Q: Here are the sequences of a target, a DUF6894 domain-containing protein from Sphingomonas, and an 83-residue minibinder.

Target: MPRFDIHIDDGELTGSGVGCTFPDMDAAVAATVHAASLKAEERALCGHRAQRLVCEVLEHGTKNRRHFDVVLRASIP

Starting design: MIIKVKFYKTVIDAETGEILGTEVRIAEVDEDKVAEDIINYLKSRYLVIANAAIEEGNEGFFELVQFIYKHIQKDLKKPFGLN

A model of the two together, with the target as the first chain:
């Protein structure tokens, strides 16, 4: 069962998950997007309507990695 | 009155600039209870993600999500008068 290290950086803090288990890289990335989205939504609801979180997912025992941004914009009527 | 906050999310490959995915999510907030509804929305989102990690025995990912949520709770205490 593959293991991954995950890093999410919101510009102030970096959150890290060590040895996270997922079926594959795509599943790890999707889960990372969900976790990053939680923080981005909180900041948007607190008045920071545009957010960019920098994410990295590294597969243990390989050179496979993904480096991506989760960009969130909020629209309040 | 209930207002609908729309979140427009884009995932972008950091090295190529390619858009990897998009999503729109809606939070419903009663403008008379803004602070309470924000807290409840974020807690609900956290529980969905955290419970999935717990059910799969994915302790590393659960710890990451919990770390994020603890920082969210710290941010929310000041504006919303939480204990």
């Amino acid at each position: 069962m593959p293991r991954f290290d995950i890093h999410i950086d919101d510009g102030e803090l970096t959150g890290s998950g060590v040895g996270c288990t997922f079926p594959d890289m795509d599943a790890a990335v999707a889960a990372t997007v969900h976790a990053a989205s939680l923080k981005a939504e909180e900041r948007a609801l607190c008045g920071h309507r545009a957010q960019r979180l920098v994410c990295e997912v590294l597969e243990h025992g390989t050179k496979n990695r993904r480096h991506f941004d989760v960009v969130l914009r909020a629209s309040i009527p | 009155m209930i207002i609908k906050v729309k979140f427009y999310k884009t995932v972008i490959d950091a090295e190529t600039g390619e858009i990897l995915g998009t999503e729109v999510r809606i939070a419903e907030v009663d403008e008379d209870k803004v602070a309470e509804d924000i807290i409840n929305y974020l807690k609900s989102r956290y529980l969905v993600i955290a419970n999935a990690a717990i059910e799969e025995g994915n302790e590393g990912f659960f710890e990451l999500v919990q770390f994020i949520y603890k920082h969210i709770q710290k941010d929310l205490k000041k504006p919303f008068g939480l204990n």

How does the binder sit?

A: Every structure and binding outcome here is computed, and nothing is measured. The binder's first strand pairs with a target strand, making backbone hydrogen bonds from the target's H67 to S75. Its first helix lies against a target helix, where binder F7, Y41 and L42 gather around the target's E41 and L45. Its second helix sets F61 and L64 against a patch around the target's I6, then continues past the target's K39 and E42.

Q: Is the binder mutant Y41N+N58Y+D75K predicted to be a weaker or stronger partner for the target?

A: Much weaker, it appears. Y41, in the first helix, hydrogen-bonds to the target's E41 and covers its L45, and the short asparagine does neither. In a binder loop, Y58 meets the target's F22 but gives up asparagine's hydrogen bond to the target's T21 backbone. In the second helix, K75 trades a salt bridge with the target's K39 for one with its E12. Any of these could contribute.

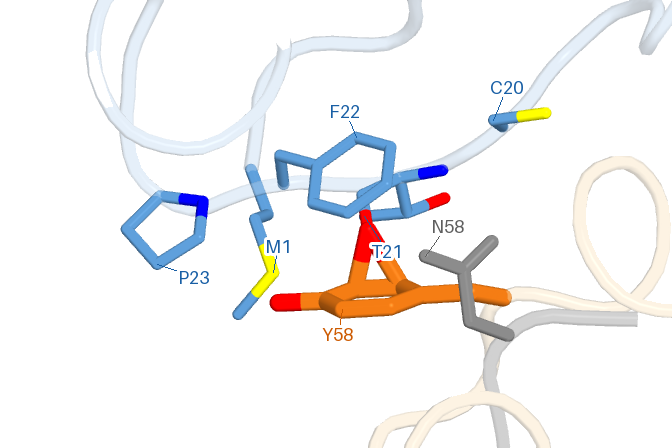
N58Y near the target's C20, T21 and F22, with the old side chain gray, the new one orange and target residues blue. Throughout, dashed lines are the polar contacts of just the one model drawn; the description keeps to bonds found in a majority of the models.

Q: Does V5I+Y8D+A14K make the modelled binder stickier?

A: Yes, far stickier. K14, in the loop after the first strand, keeps alanine's backbone bond to the target's H67, while its long, positive side chain reaches the target's V54 and forms a salt bridge with its D69. On the strand, I5 stays against the target's L45, and D8 keeps the backbone bond to its R73. The new charge pair is a plausible source of the gain, though the changes come together. This becomes the best design so far, on which the next mutant is built.

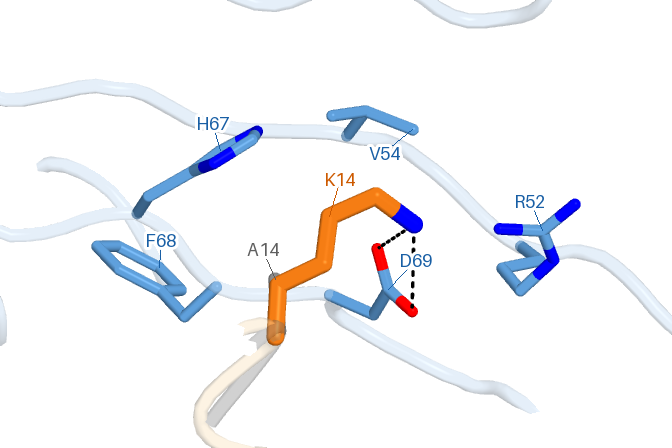
A14K beside the target's V54, H67 and D69.

Q: Does I49S+N58Q+H71Y improve predicted binding?

A: No, it makes binding much worse. I49 in the first helix loses the target's H34, loop position 58 loses its C20 and T21, and position 71 in the second helix loses its L13. The binder also shifts, breaking the hydrogen bond from its Y41 to the target's E41. With losses so widespread, no single change can be blamed.

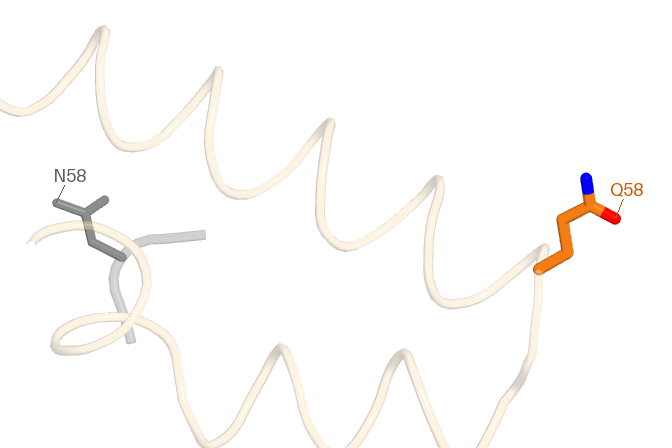
N58Q, with the old binder laid onto the new pose and no target residue close enough to draw.

Q: Is K6R+K78E predicted to be the better binder?

A: No, predicted comparable, so it is not kept. Position 6 holds the target's S75 through the backbone and touches its P77, which arginine does just as lysine does. Position 78, in the second helix, has no lasting contact with either charge.

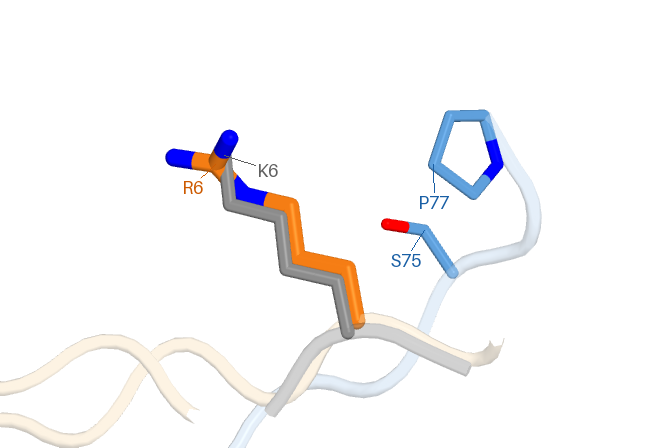
K6R beside the target's S75 and P77.

Q: Should F7N+Y41Q be a weaker or stronger partner?

A: Much weaker, by the prediction. From the first strand, F7 spans the target's helix and strand, touching E41, A44, L45, L72 and A74 there. The small, polar asparagine retains only the target's L72. Q41 loses the hydrogen bond to the target's E41, and binder L42 slips off the target's L45. Removing both rings probably strips the cover from this largely nonpolar patch.

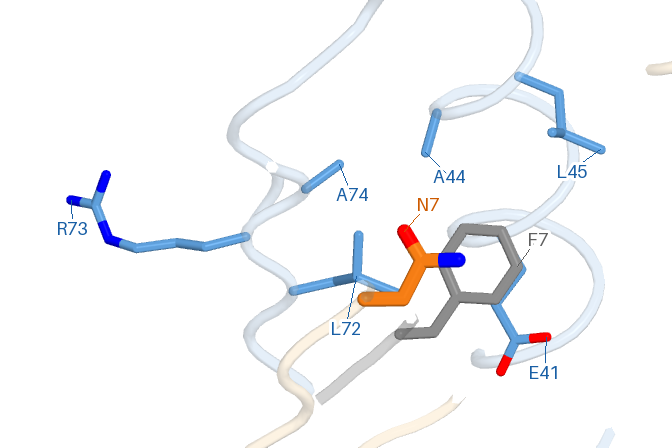
F7N among the target's E41, A44, L45, L72 and A74.

Q: Is K14G expected to make the binder stickier?

A: No, less sticky. Glycine keeps the backbone bond to the target's H67, but the salt bridge to its D69 and the side-chain contacts with its V54 and H67 disappear. As a lone change, this supports a real role for the lysine side chain, although glycine may also loosen the loop.

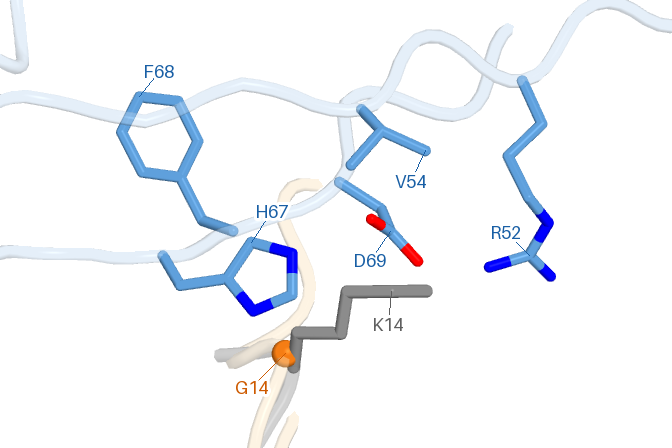
K14G near the target's V54, H67 and D69.

Q: Does F7W+Y41K+H71Q improve binding in the model?

A: No, it makes binding far worse. W7 keeps most of phenylalanine's neighbours, missing the target's A44, and Q71 still touches the target's L13. K41, however, makes no lasting contact, even though lysine could in principle pair with the target's E41. Losing the tyrosine is the most visible damage, but the bulkier tryptophan may cost something too.

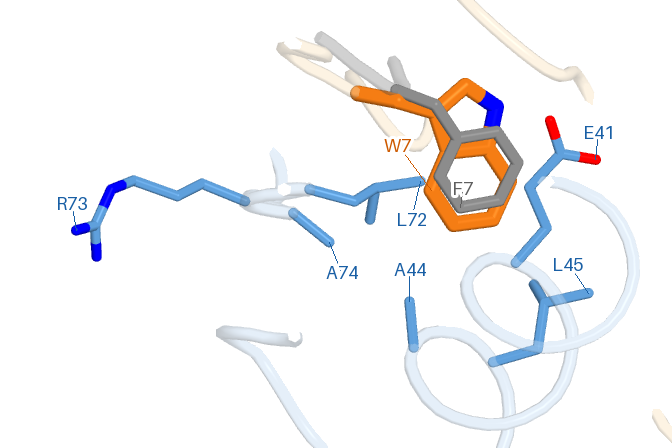
F7W among the target's E41, A44, L45, L72 and A74.

Q: Is Y46R predicted to bind better?

A: No, predicted far worse. Y46, in the first helix, rests against the target's L38, and arginine gives up that contact. Binder Y41 and L42 also stop nestling against the target's E41. The tyrosine may help seat the whole helix, a job for which a flexible, charged side chain seems poorly suited.

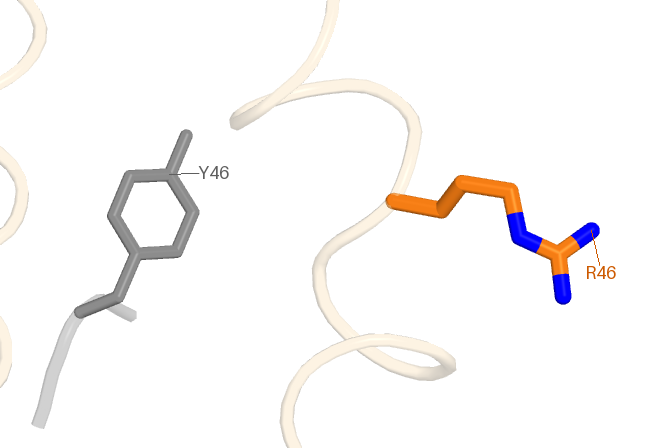
Y46R, with the old binder laid onto the new pose and no target residue near enough to show.

Q: Is K4L+D13N a weaker or stronger partner in the prediction?

A: Weaker, it appears. Both positions are on the first strand, at the fringe of the interface. L4 settles against the target's P77, which lysine only grazes, and N13 brushes the target's H67 and F68 much as aspartate does. The contacts don't explain the decline.

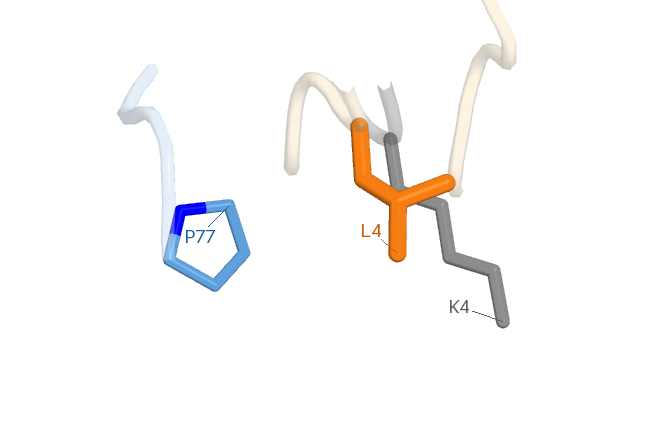
K4L beside the target's P77.

Q: Does P79F make the modelled binder stickier?

A: Yes, stickier. Proline, late in the second helix, makes no lasting contact, whereas phenylalanine reaches the target's C46. Binder I49 also picks up the target's L38. The ring probably extends the nonpolar interface, and replacing a proline may steady the helix. P79F joins the best design so far.

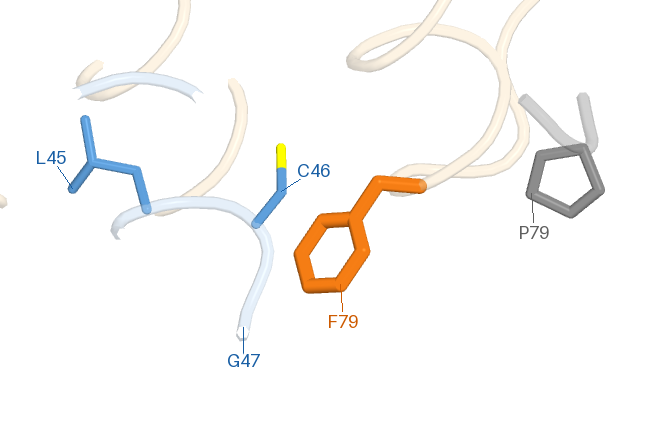
P79F near the target's L45, C46 and G47, with the old binder laid onto the new pose.

Q: Does E31D improve predicted binding?

A: No, it's roughly neutral and is left behind. This binder loop position stays clear of the target with either acid. Elsewhere, binder F67 gains the target's L13 and binder I5 loses its L45, with no evident net effect.

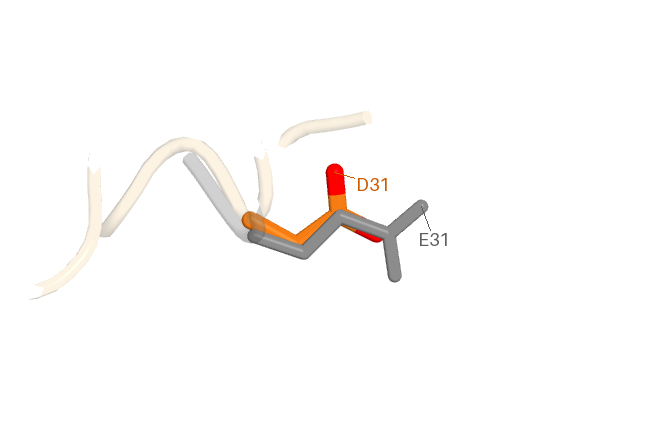
E31D, with no target residue close enough to draw.

Q: Is I5L+I12K+K14M predicted to be the better binder?

A: No, predicted much worse. L5 moves from the target's L45 to its A74, and K12 keeps the backbone bond to the target's D69 without forming a salt bridge. M14 touches the target's V54, H67, F68 and D69, but has no charge to pair with the aspartate. That suggests bulk cannot replace lysine's charge, though the strand changes may share the cost.

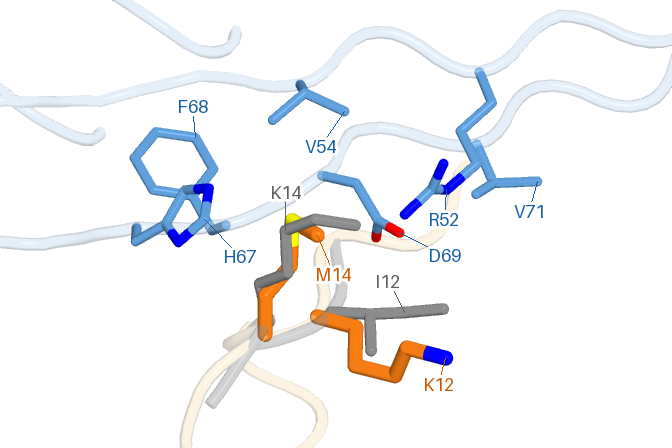
K14M and I12K near the target's V54, H67, F68, D69 and V71.

Q: Is K6R alone expected to be a weaker or stronger partner?

A: Apparently neither. The backbone bond to the target's S75 and the contact with its P77 both persist. Strand pairing uses main-chain atoms, which likely explains the tolerance. K6 stays.

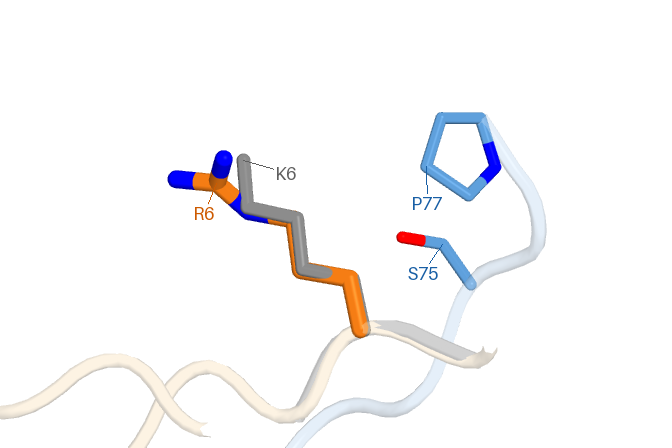
K6R next to the target's S75 and P77.

Q: Should F7I+E15M make the binder stickier?

A: No, it is predicted to be less sticky. I7 is nonpolar but shorter than phenylalanine, and misses the target's A44 and A74. In the loop, M15 loses glutamate's salt bridge with the target's R65 and its hydrogen bond to the target's H67. Poorer filling, the lost charge pair or both could be responsible.

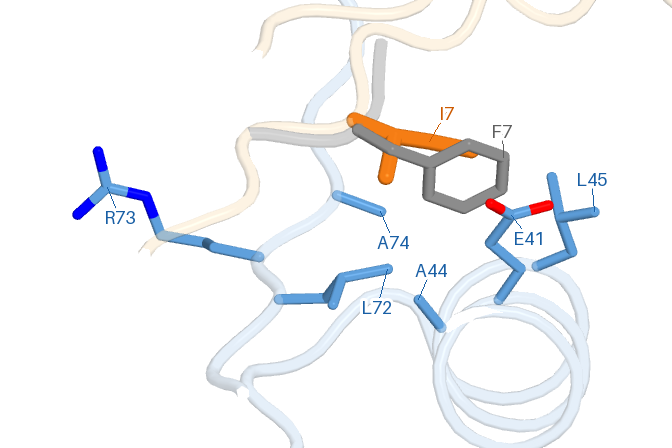
F7I among the target's E41, A44, L45, L72 and A74.

Q: Does K6R+E15D+D75N improve computed binding?

A: No, it's roughly neutral, and none of it is kept. R6 behaves as before. D15 drops the hydrogen bond to the target's H67 but keeps the salt bridge with its R65. D75 sits between the target's attractive K39 and repulsive E42, and asparagine gives up both charge interactions for a hydrogen bond to that E42. Those effects may cancel.

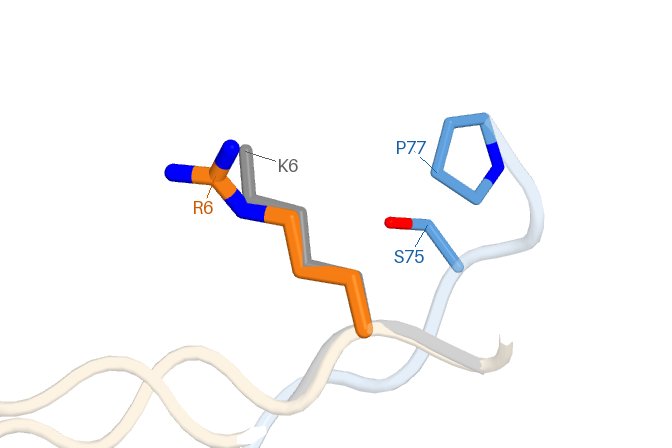
K6R alongside the target's S75 and P77.

Q: Is R45I predicted to bind better?

A: No, predicted comparable, so R45 stays. This first-helix position exchanges a salt bridge with the target's E41 for nonpolar contact with its L38, which binder L42 now touches as well. The added contact may offset the lost bridge, especially as binder R25 offers another partner for that glutamate.

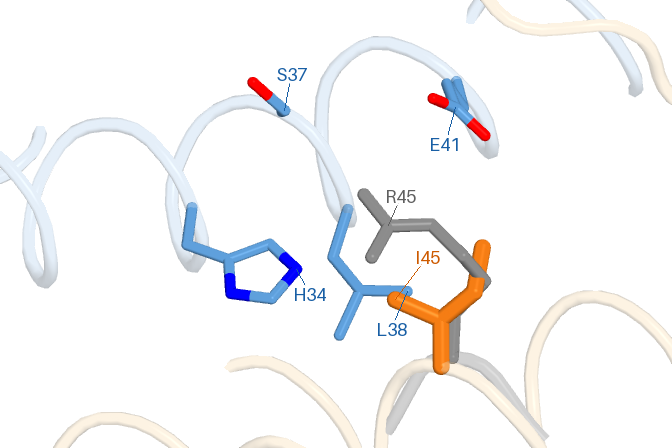
R45I near the target's H34, S37, L38 and E41.

Q: Is F7H+D8E+K14Y modelled as a weaker or stronger partner?

A: Far weaker, it appears. H7 puts a smaller, more polar ring in phenylalanine's place and loses the target's A44. E8 preserves the backbone bond to the target's R73. Y14 still lies against the target's V54 and H67 but forms no salt bridge with its D69. Similar contacts with less suitable chemistry at 7 and 14 could account for the drop.

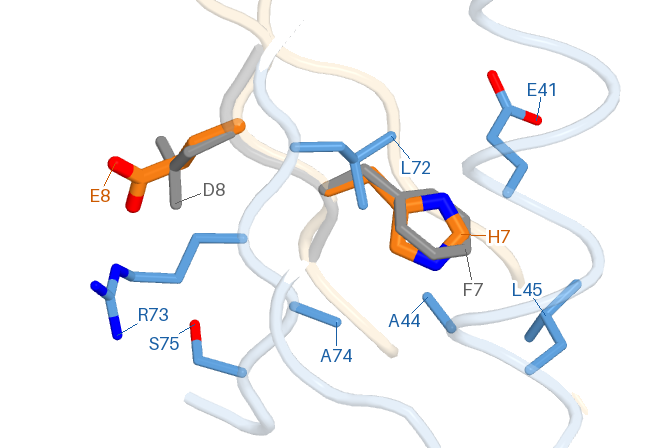
F7H and D8E near the target's E41, A44, L45, L72, R73 and A74.

Q: Is K9I+H71N expected to make the binder stickier?

A: Yes, stickier. In the best design so far, K9 touches the target's V33 and V70 and hydrogen-bonds to its S37. Isoleucine, a nonpolar residue well suited to strands, lies against the target's L72 instead, while binder R45 takes over the bond to S37. N71 exchanges contact with the target's L13 for a hydrogen bond to its K39. Either change may drive the gain, and both are carried forward.

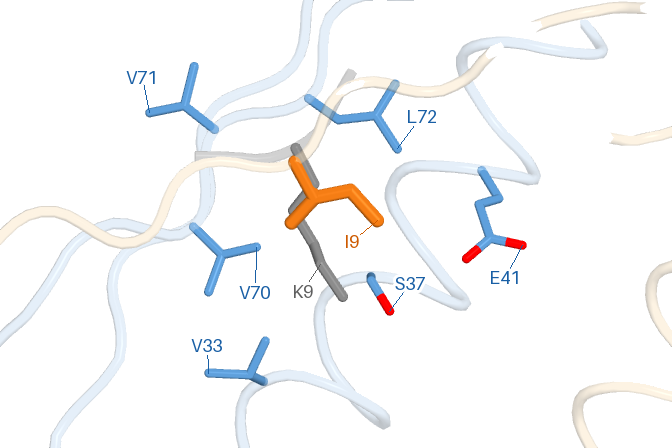
K9I among the target's V33, S37, V70 and L72.

Q: Does K6D+D13S improve predicted binding?

A: No, it's roughly neutral and is not adopted. Even with its charge reversed, position 6 keeps the backbone bond to the target's S75 and the contact with its P77. S13 only skims the target's H67 and F68, and binder E15 loses its hydrogen bond to that histidine without apparent cost.

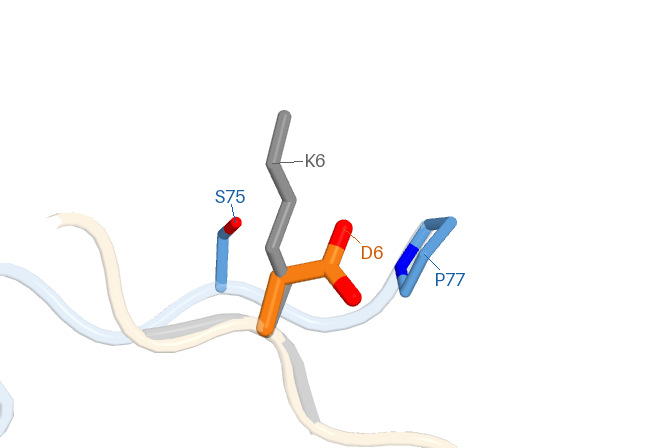
K6D beside the target's S75 and P77.

Q: Which design comes out best overall?

A: The one carrying V5I+Y8D+K9I+A14K+H71N+P79F. It is predicted to bind far better than the starting design, with a confidently modelled interface.

Final design: MIIKIKFDITVIDKETGEILGTEVRIAEVDEDKVAEDIINYLKSRYLVIANAAIEEGNEGFFELVQFIYKNIQKDLKKFFGLN

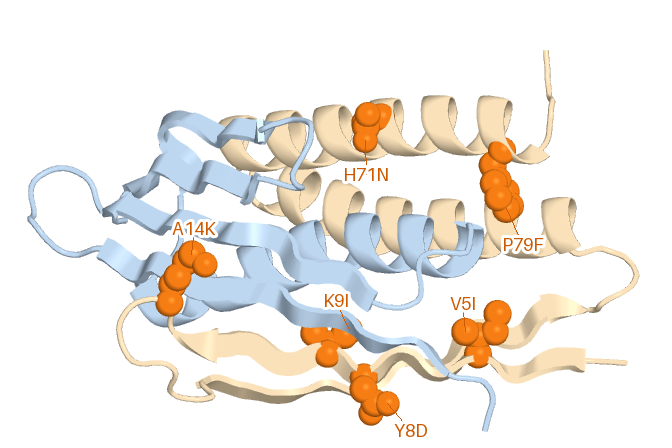
The final complex, with the target pale blue, the binder pale orange and side chains that differ from the start as orange spheres.

Q: What does this target want from a binder?

A: The predictions favor a strand paired with the target from H67 to S75, with binder position 6 free to carry either charge. In the following loop they favor a long, positive side chain at 14 for the target's D69, and probably an acid at 15 for its R65.

Against the target's helix, they favor phenylalanine at binder position 7 and tyrosine at 41, around the target's E41 and L45. Every mutant replacing either fares worse, though always alongside other changes. An aromatic ring at 79 helps, reaching the target's C46, and the pairing of nonpolar I9 near the target's L72 with polar N71 near its K39 is also favored. Binder F61 and L64 cover the patch around the target's I6, but are never varied.

The predictions argue against glycine at 14 and arginine at 46, even though Y46 has no lasting target contact in the final model. More tentatively, they discourage replacing N58, which bonds to the target's T21 backbone. Similar side chains at peripheral positions, such as binder 6 and 31, offer no predicted gain.